Designing a nanobody against UPF0235 protein GL267_00605

The target is UPF0235 protein GL267_00605 from Acidithiobacillus, or possibly one domain of it: MLPPYLRLQGDGLYLRVHVQPGAKADEITGCHGDALKIRLRARAMEGAANTALSAFLCATLHLRNSQITLVQGESARTKVLWIRAASTRTRSQLAEYATPSYPNPVHRKIR

The starting binder is a 113-residue nanobody (VHH): DVQLQASGGGSVQAGGSLRLSCVASQNVDNFDVLGWYRQVPGSQRERVALIVGTDINYAGSVEGRFTISRDNAKNSIYLQMNNLKPEDSAVYYCRAINEDDYWGQGTQVTVSS

The predicted pose of the binder on its target:
């Protein structure tokens, strides 16, 4: 069962993100509504955030630049990306970020 | 090797219509993404419309006025542009993506007020 920010199509997937520029670090911080929240150090200026988003995702998910296409939200905080030829590892990695942020993450650990 | 040949540009008055065509050298079913982009001198290329599988995505500025379509029998992608505005003036490029990323040579659209 896929999180609301992922939708499979063919051998690829759509990824919905919510981008927060001007952060102290580049990171994925969990869900924001139907989107995956991503903080970026890049400032919110022209295309800088979109370039940083693509570079961050390629590095994090081990993708080539040609595998990611921005398909919606060029000038918006909420964006949709198409990821071509998403491997099983990439799908699993993205799905794990849907784990809710709880004060105690005991659900993932056995005590 | 894949080639994309764009055509159909020209000059029109505001409110007019144009239809852009892009002929691919192979079956357009071989691509995961097909689309149109545009560029004004001094700016980056911007997305206009994409076909991703069966989904169609438009830039907000053209939604309701532009229609992207494909004709597999003719190896072609089209952009029907209605109610054109001076802001739509640009060079329009078709794009096709599979393992590789291909661009057409562009066709100029000029809209006069």
């Amino acid at each position: 069962m896929l999180p609301p920010y992922l939708r499979l199509q063919g051998d690829g997937l759509y990824l919905r993100v919510h981008v927060q520029p001007g952060a102290k670090a580049d990171e994925i911080t969990g869900c924001h509504g139907d989107a995956l929240k991503i903080r970026l150090r890049a400032r919110a200026m022209e295309g800088a955030a979109n370039t940083a988003l693509s570079a961050f995702l390629c590095a994090t998910l081990h993708l080539r630049n040609s595998q990611i296409t921005l398909v919606q939200g060029e000038s918006a905080r909420t964006k949709v990306l198409w990821i071509r030829a998403a491997s099983t590892r990439t799908r699993s990695q993205l799905a794990e970020y849907a784990t809710p942020s709880y004060p105690n993450p005991v659900h993932r650990k056995i005590r | 090797d894949v080639q994309l040949q764009a055509s159909g540009g020209g000059s029109v008055q505001a409110g007019g219509s144009l239809r852009l065509s892009c002929v691919a050298s192979q079956n357009v079913d071989n691509f995961d993404v097909l689309g149109w982009y545009r560029q004004v001198p001094g700016s980056q290329r911007e997305r206009v419309a994409l076909i991703v599988g069966t989904d169609i995505n438009y830039a907000g500025s053209v939604e309701g006025r532009f229609t992207i379509s494909r004709d597999n029998a003719k190896n072609s992608i089209y952009l029907q542009m209605n109610n054109l505005k001076p802001e739509d003036s640009a060079v329009y490029y078709c794009r096709a993506i599979n393992e590789d990323d291909y661009w057409g040579q562009g066709t100029q659209v000029t809209v006069s007020s």

The site on the target takes in strand residues Gln9, Gly12, Tyr14, Thr69, Leu70, Val71, Gln72 and Trp82, loop residues Gly10, Asp11, Arg64, Glu74 and Arg84, and helical residues Gly47 and Ser66. Numbering runs sequentially along each chain and follows no antibody scheme.

All structures and binding outcomes here are computed, not measured. Each trial mutates the incumbent, the best design so far, and is compared with it. The first incumbent is the starting binder, which cannot be placed on the target with confidence.

Q: Tell me plainly whether L50V/G53N helps or harms predicted binding.

A: Neither, really. These CDR2 mutations shorten the binder's Leu50 and give position 53 a small amide. The placement is uncertain both before and after, so there are no contacts to compare. The starting binder stays.

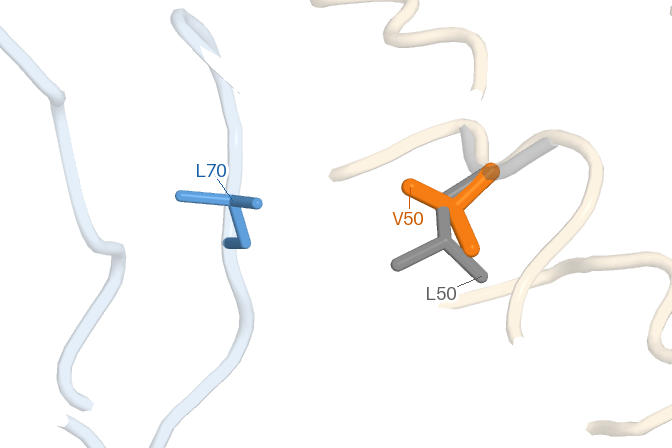
L50V near target Leu70, with the old binder laid onto the new pose; in close-ups the old side chain is gray, the new one orange and target residues blue. The close-ups each come from a single predicted structure, whose polar contacts are dashed; the text follows the consensus of the predictions, so the two can differ.

Q: Does E99Y weaken or strengthen the modelled association with the target?

A: Weakens it. An acid in the binder's CDR3 becomes a large aromatic residue. Neither version docks convincingly, so the contacts offer no reason, and Glu99 is kept.

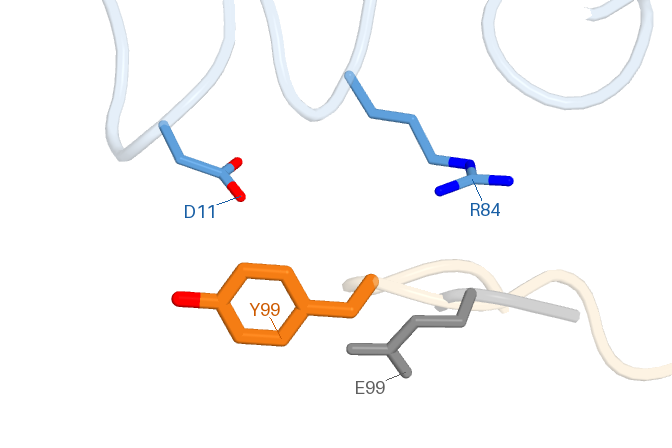
E99Y with target Asp11 and Arg84.

Q: Does D55T improve complementarity at the interface?

A: No, predicted binding worsens. Threonine removes a negative charge from CDR2 while staying small and polar. The pose is still unsettled, so the loss cannot be traced to a contact.

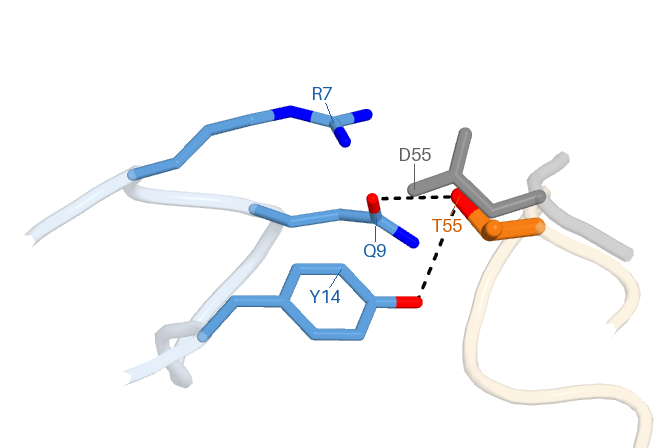
D55T with target Arg7, Gln9 and Tyr14.

Q: Is D55E predicted to be a stronger binder than the incumbent, or a weaker one?

A: A weaker one. Glutamate keeps the charge and extends it by one carbon, again without a dependable pose. Preserving the acid is evidently not enough, and the binder retains Asp55.

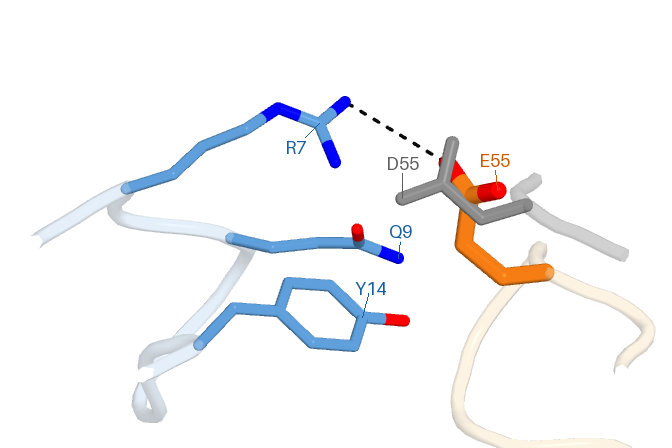
D55E beside target Arg7, Gln9 and Tyr14.

Q: Gain, loss or no change from I97M/E99D?

A: A predicted loss. In CDR3, a branched hydrophobic side chain becomes a flexible one and an acid is shortened. With no trustworthy structure and both mutations made together, the cause is unclear. Both are dropped.

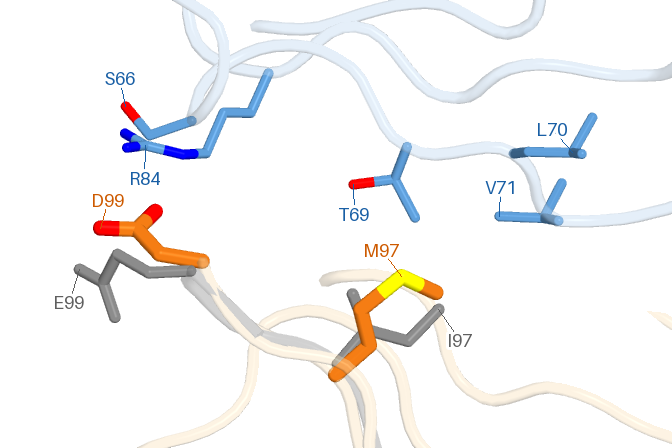
I97M/E99D with target Ser66, Thr69, Leu70, Val71 and Arg84, the old binder laid onto the new pose.

Q: Does G53Q help or harm predicted binding?

A: It helps greatly. The binder now settles into a credible pose, with its Gln53 lying against the target's Gln9 and Trp82. Glycine has no side chain to offer, whereas glutamine can rest against a ring and present a polar tip. That reach may be what anchors CDR2, since the shorter asparagine, tried alongside L50V, brought no gain. G53Q becomes the incumbent.

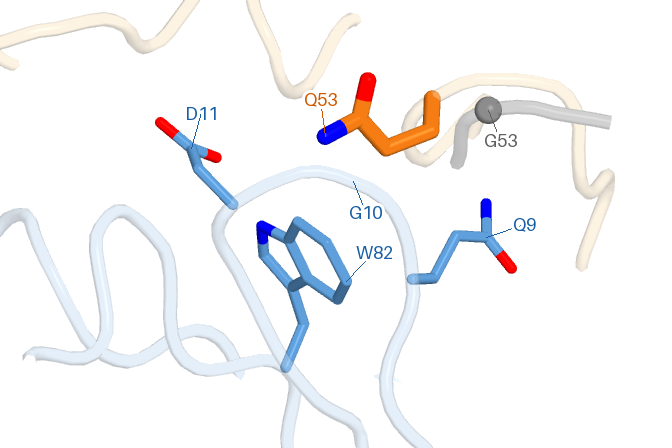
G53Q with target Gln9, Gly10, Asp11 and Trp82.

Q: Does V52I/D55V weaken or strengthen the association?

A: Strengthens it, in the prediction. The binder's Val52 already sat against target Tyr14 and Trp82. Ile52 keeps both, reaches Val71 too, and makes a backbone hydrogen bond to Gln9. The binder's Asp55 had a salt bridge to target Arg7, hydrogen bonds to Gln9 and Tyr14, and packing against Tyr14, whereas Val55 only grazes Gln9 and Tyr14. Elsewhere, binder Asp32 gains a hydrogen bond to Trp82.

Fuller hydrophobic packing may outweigh the lost polar contacts, though this trial cannot separate the two mutations. Both are carried forward.

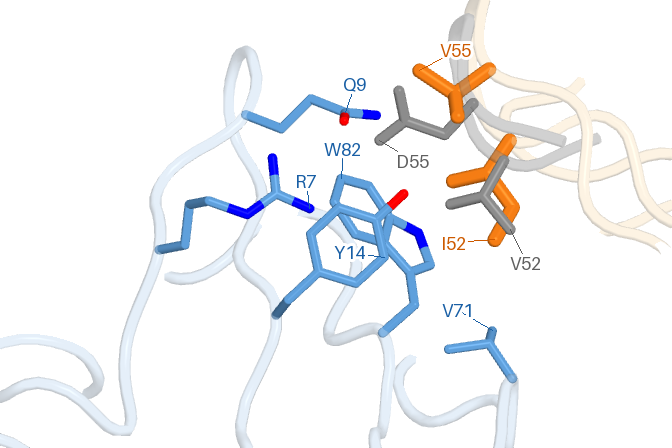
V52I/D55V with target Arg7, Gln9, Tyr14, Val71 and Trp82.

Q: Does I52Y improve the fit to the target?

A: No, predicted binding worsens sharply. The binder shifts to a different pose. In place of Ile52's contacts with Gln9, Tyr14, Val71 and Trp82, Tyr52 hydrogen-bonds to target Asp26 and lies against target Ala55, Phe56 and Ala59. The ring is probably too bulky for the original spot. Ile52 stays.

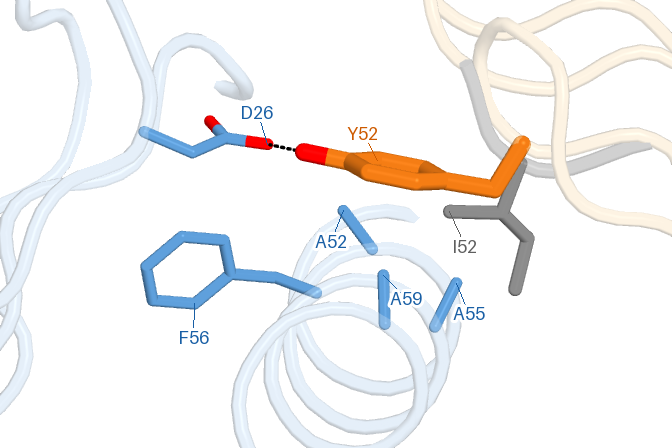
I52Y with target Asp26, Ala52, Ala55, Phe56 and Ala59, the old binder laid onto the new pose.

Q: Which better describes Q53D/D100E, a stronger binder than the incumbent or a weaker one?

A: A much weaker one, as modelled. In the incumbent, Gln53 hydrogen-bonds to target Gln9 and Asp11 and rests on Trp82, while Asp100 in CDR3 forms a salt bridge with target Arg64. The variant has no reliable pose. Aspartate at 53 would bring a negative charge near Asp11, and the longer Glu100 might misalign the salt bridge. Either could be responsible, and neither is kept.

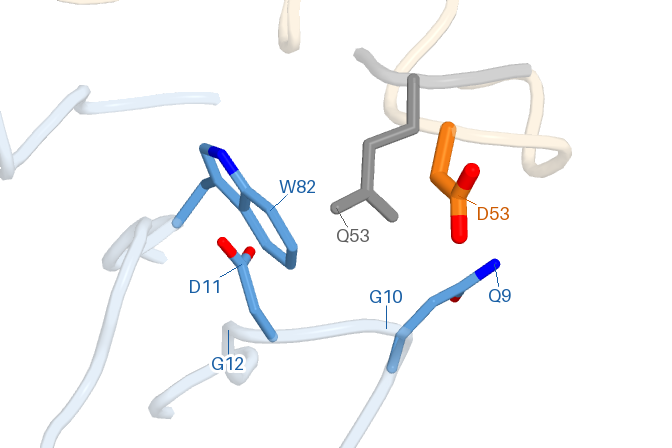
Q53D with target Gln9, Gly10, Asp11, Gly12 and Trp82.

Q: Gain, loss or no change from V33F?

A: A large predicted loss. The binder's Val33, in CDR1, only brushes target Thr69 and Trp82, and with phenylalanine the docking becomes uncertain. Light contact need not mean spare room, and the ring may crowd the target or the binder's own loops. Val33 remains.

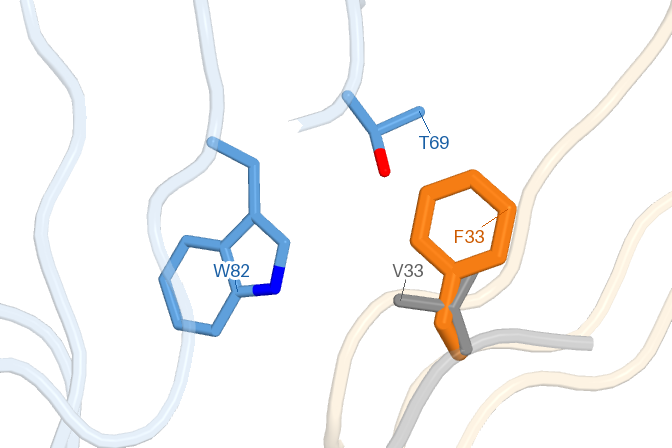
V33F with target Thr69 and Trp82.

Q: Plainly, does D100P help or harm?

A: It harms predicted binding badly, and the binder loses its defined position. Proline cannot replace Asp100's salt bridge to target Arg64, and its ring restricts the backbone, so either lost charge or a reshaped CDR3 could be the cause. Asp100 is retained.

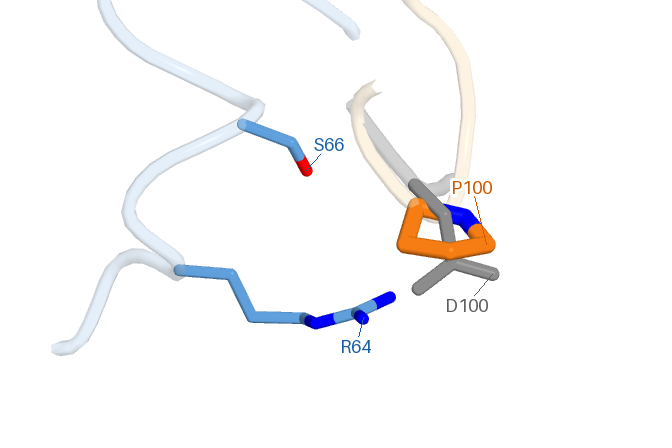
D100P with target Arg64 and Ser66, the variant laid onto the earlier design's pose.

Q: Does Q53P weaken or strengthen the computed association?

A: Weakens it greatly, leaving no believable pose. Proline lacks the amide with which the binder's Gln53 bonds to target Gln9 and Asp11. It also has less reach toward Trp82 and may distort CDR2. The incumbent stands.

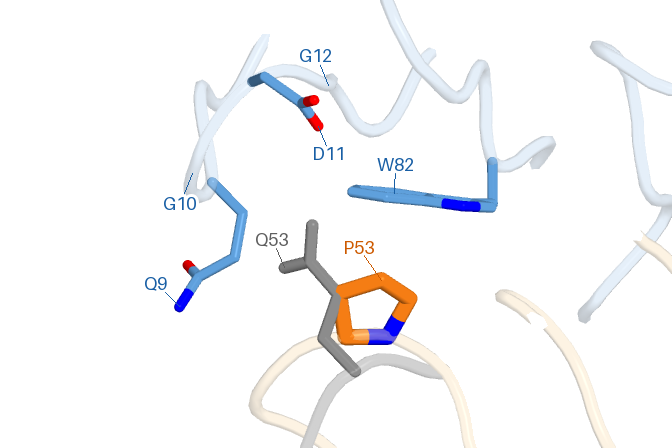
Q53P with target Gln9, Gly10, Asp11, Gly12 and Trp82.

Q: Does D32S/N57H improve complementarity with the target?

A: No, predicted binding is far worse. The binder's Asp32, in CDR1, hydrogen-bonds to target Trp82 and lies against Trp82 and Arg84, although it is close to the like-charged Asp11. Ser32 removes that repulsion but keeps only a faint contact with Arg84. In CDR2, Asn57 scarcely meets target Val71, while His57 presses against Val71 and Tyr14 and hydrogen-bonds to the latter.

Losing the hold on Trp82 may cost more than histidine adds, but neither mutation is tested alone. Both are discarded.

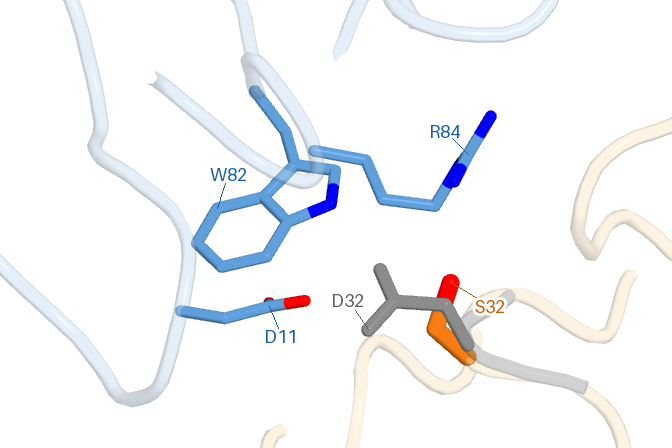
D32S with target Asp11, Trp82 and Arg84.

Q: Is the I56L variant stronger or weaker than the incumbent?

A: It is predicted to be a much stronger binder. Neither isoleucine nor leucine at this CDR2 position makes lasting contact with the target, so the contacts do not explain the gain. Moving the side-chain branch away from the backbone might help the loop position its neighbours, but that is conjecture. Leu56 joins the incumbent.

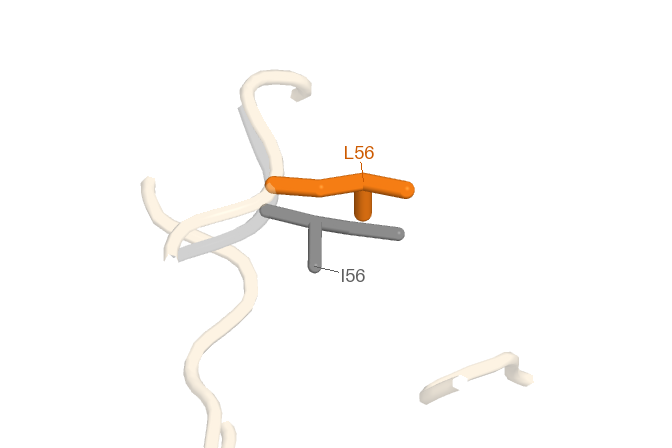
I56L, with no target residue close enough to be drawn.

Q: Gain, loss or no change from L50T/V55K?

A: A large loss in predicted binding. In the incumbent, Leu50 rests on target Val71 and Val55 on target Gln9, while the variant cannot be placed reliably. Threonine is smaller and more polar than leucine, and lysine puts a positive charge where Asp55 once paired with target Arg7. Poorer packing or repulsion could be at work, so Leu50 and Val55 both stay.

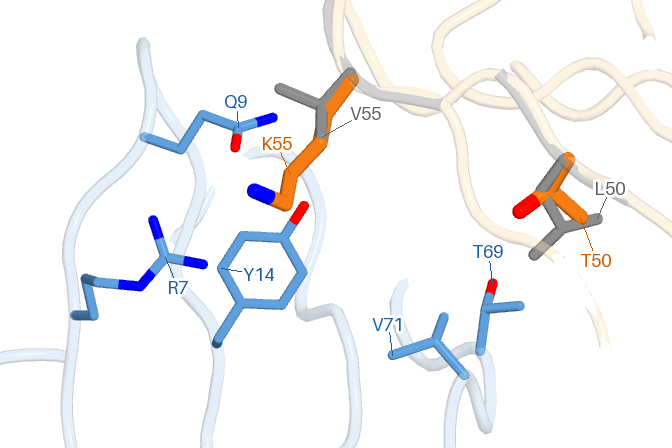
L50T/V55K with target Arg7, Gln9, Tyr14, Thr69 and Val71, the variant laid onto the earlier design's pose.

Q: Tell me whether I52F helps or harms predicted binding.

A: It harms it severely. The binder's Ile52 nestles against target Tyr14, Val71 and Trp82, but with Phe52 no convincing pose is found. Phenylalanine lacks tyrosine's hydroxyl and also fares badly, which points to the ring itself as the likely problem.

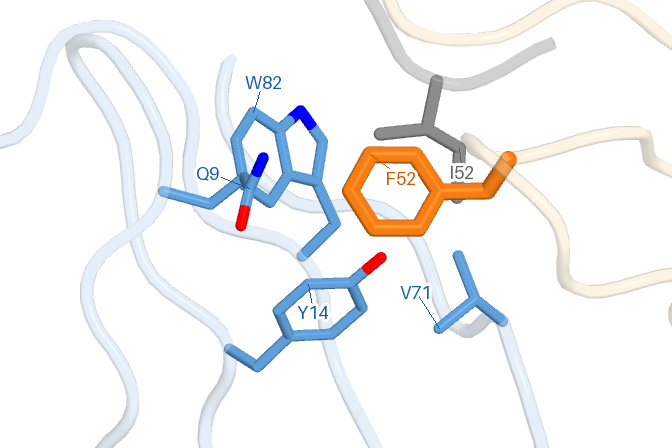
I52F with target Gln9, Tyr14, Val71 and Trp82.

Q: Does I52V weaken or strengthen the association?

A: The modelled association is much weaker, and the pose becomes doubtful. Valine is one carbon smaller, and the earlier Val52 met target Tyr14 and Trp82 without reaching Val71. That design did dock, with Asp55 and Ile56 in the binder, so the present loop may depend more on isoleucine's extra packing. Ile52 is kept.

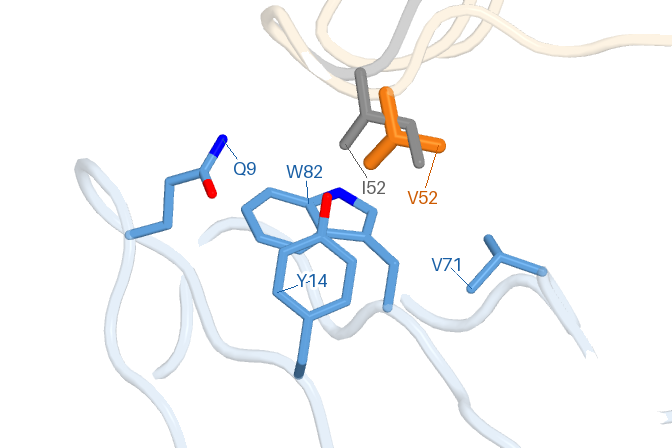
I52V beside target Gln9, Tyr14, Val71 and Trp82.

Q: Does I52L improve complementarity at the interface?

A: No, predicted binding falls steeply. Leu52 keeps the backbone hydrogen bond to target Gln9 and still touches Tyr14, Val71 and Trp82, but the surroundings change. Binder Gln53 loses its hydrogen bond to Gln9, and binder Asp32 gives up its bond and packing with Trp82 while gaining a salt bridge to target Arg84. Leucine's different branching probably seats the binder a little differently, so equal size does not ensure equal fit. The incumbent holds.

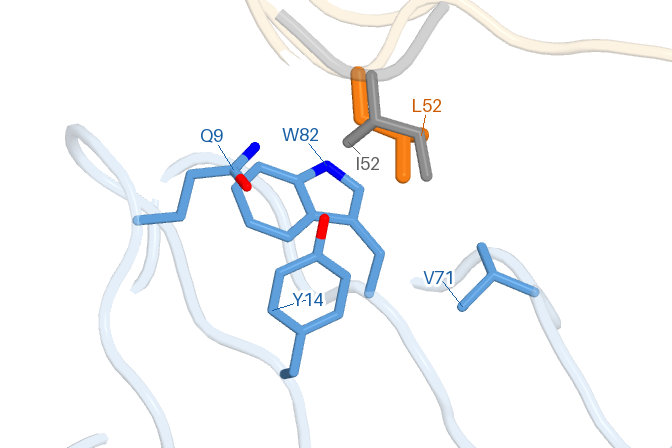
I52L against target Gln9, Tyr14, Val71 and Trp82.

Q: Which describes Q53G, a stronger binder or a weaker one?

A: A far weaker one, by prediction. Gly53 makes no persistent contact, so the hydrogen bonds to target Gln9 and Asp11 and the packing on Trp82 all go. Binder Asp32 again leaves Trp82 for a salt bridge with Arg84, and moves away from Asp11. Neither change appears to compensate, and Gln53 stays.

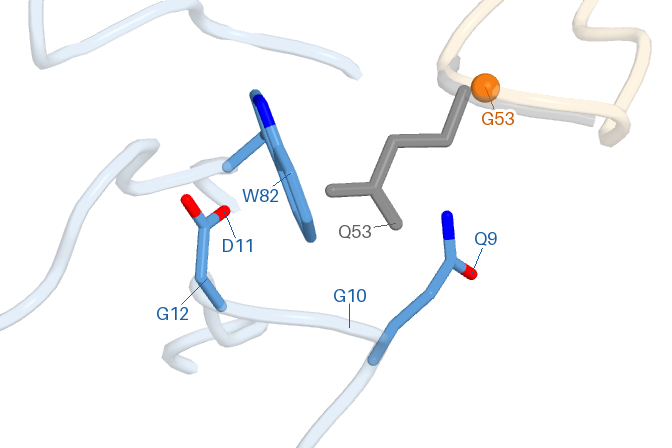
Q53G with target Gln9, Gly10, Asp11, Gly12 and Trp82.

The best design overall carries V52I/G53Q/D55V/I56L, all in CDR2, and has a confident modelled interface and far better predicted binding than the start. Its sequence is: DVQLQASGGGSVQAGGSLRLSCVASQNVDNFDVLGWYRQVPGSQRERVALIIQTVLNYAGSVEGRFTISRDNAKNSIYLQMNNLKPEDSAVYYCRAINEDDYWGQGTQVTVSS

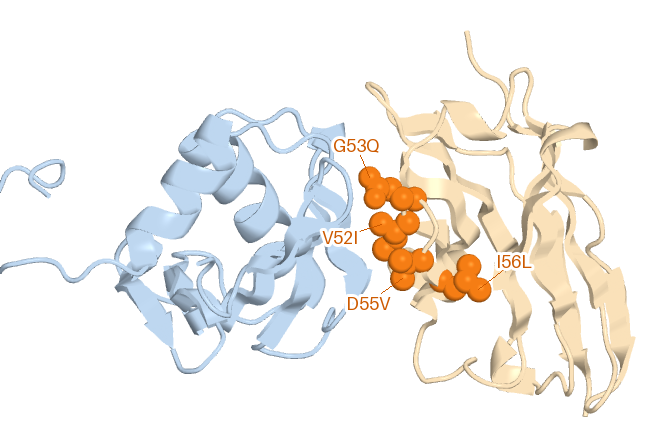
The final complex, with the target pale blue, the binder pale orange and the side chains that differ from the start as orange spheres.

Against this target, the predictions favor a closely fitted CDR2. Binder position 52 prefers isoleucine, which packs against target Tyr14, Val71 and Trp82 and makes a backbone hydrogen bond to Gln9. Position 53 prefers glutamine, a long, neutral amide that bonds to Gln9 and Asp11 while resting on Trp82. Around them, the binder's hydrophobic Leu50 and Val55 meet Val71 and Gln9 respectively, and Asn57 bonds to the backbone of Val71. Leucine is favored at 56 despite making no steady contact.

The predictions also support keeping the binder's Asp32 on target Trp82 and its Asp100 paired with target Arg64. In the final model, CDR3 further rests Ile97 on Ser66 and makes backbone hydrogen bonds from Asn98 to Arg84 and from Glu99 to Arg64 and Ser66. The binder's framework Arg47, never varied, forms a salt bridge with target Glu74 and bonds to the backbone of Val71.

The predictions disfavor aromatic rings at binder positions 33 and 52, valine or leucine in place of Ile52, glycine or proline at 53, and proline at 100. Aspartate at 53, serine at 32, threonine at 50 and lysine at 55 are also suspect, though each was tried only with a second mutation. Above all, they favor preserving the fit around the target's Gln9 and Trp82, since new contacts elsewhere do not make up for losing it in these trials.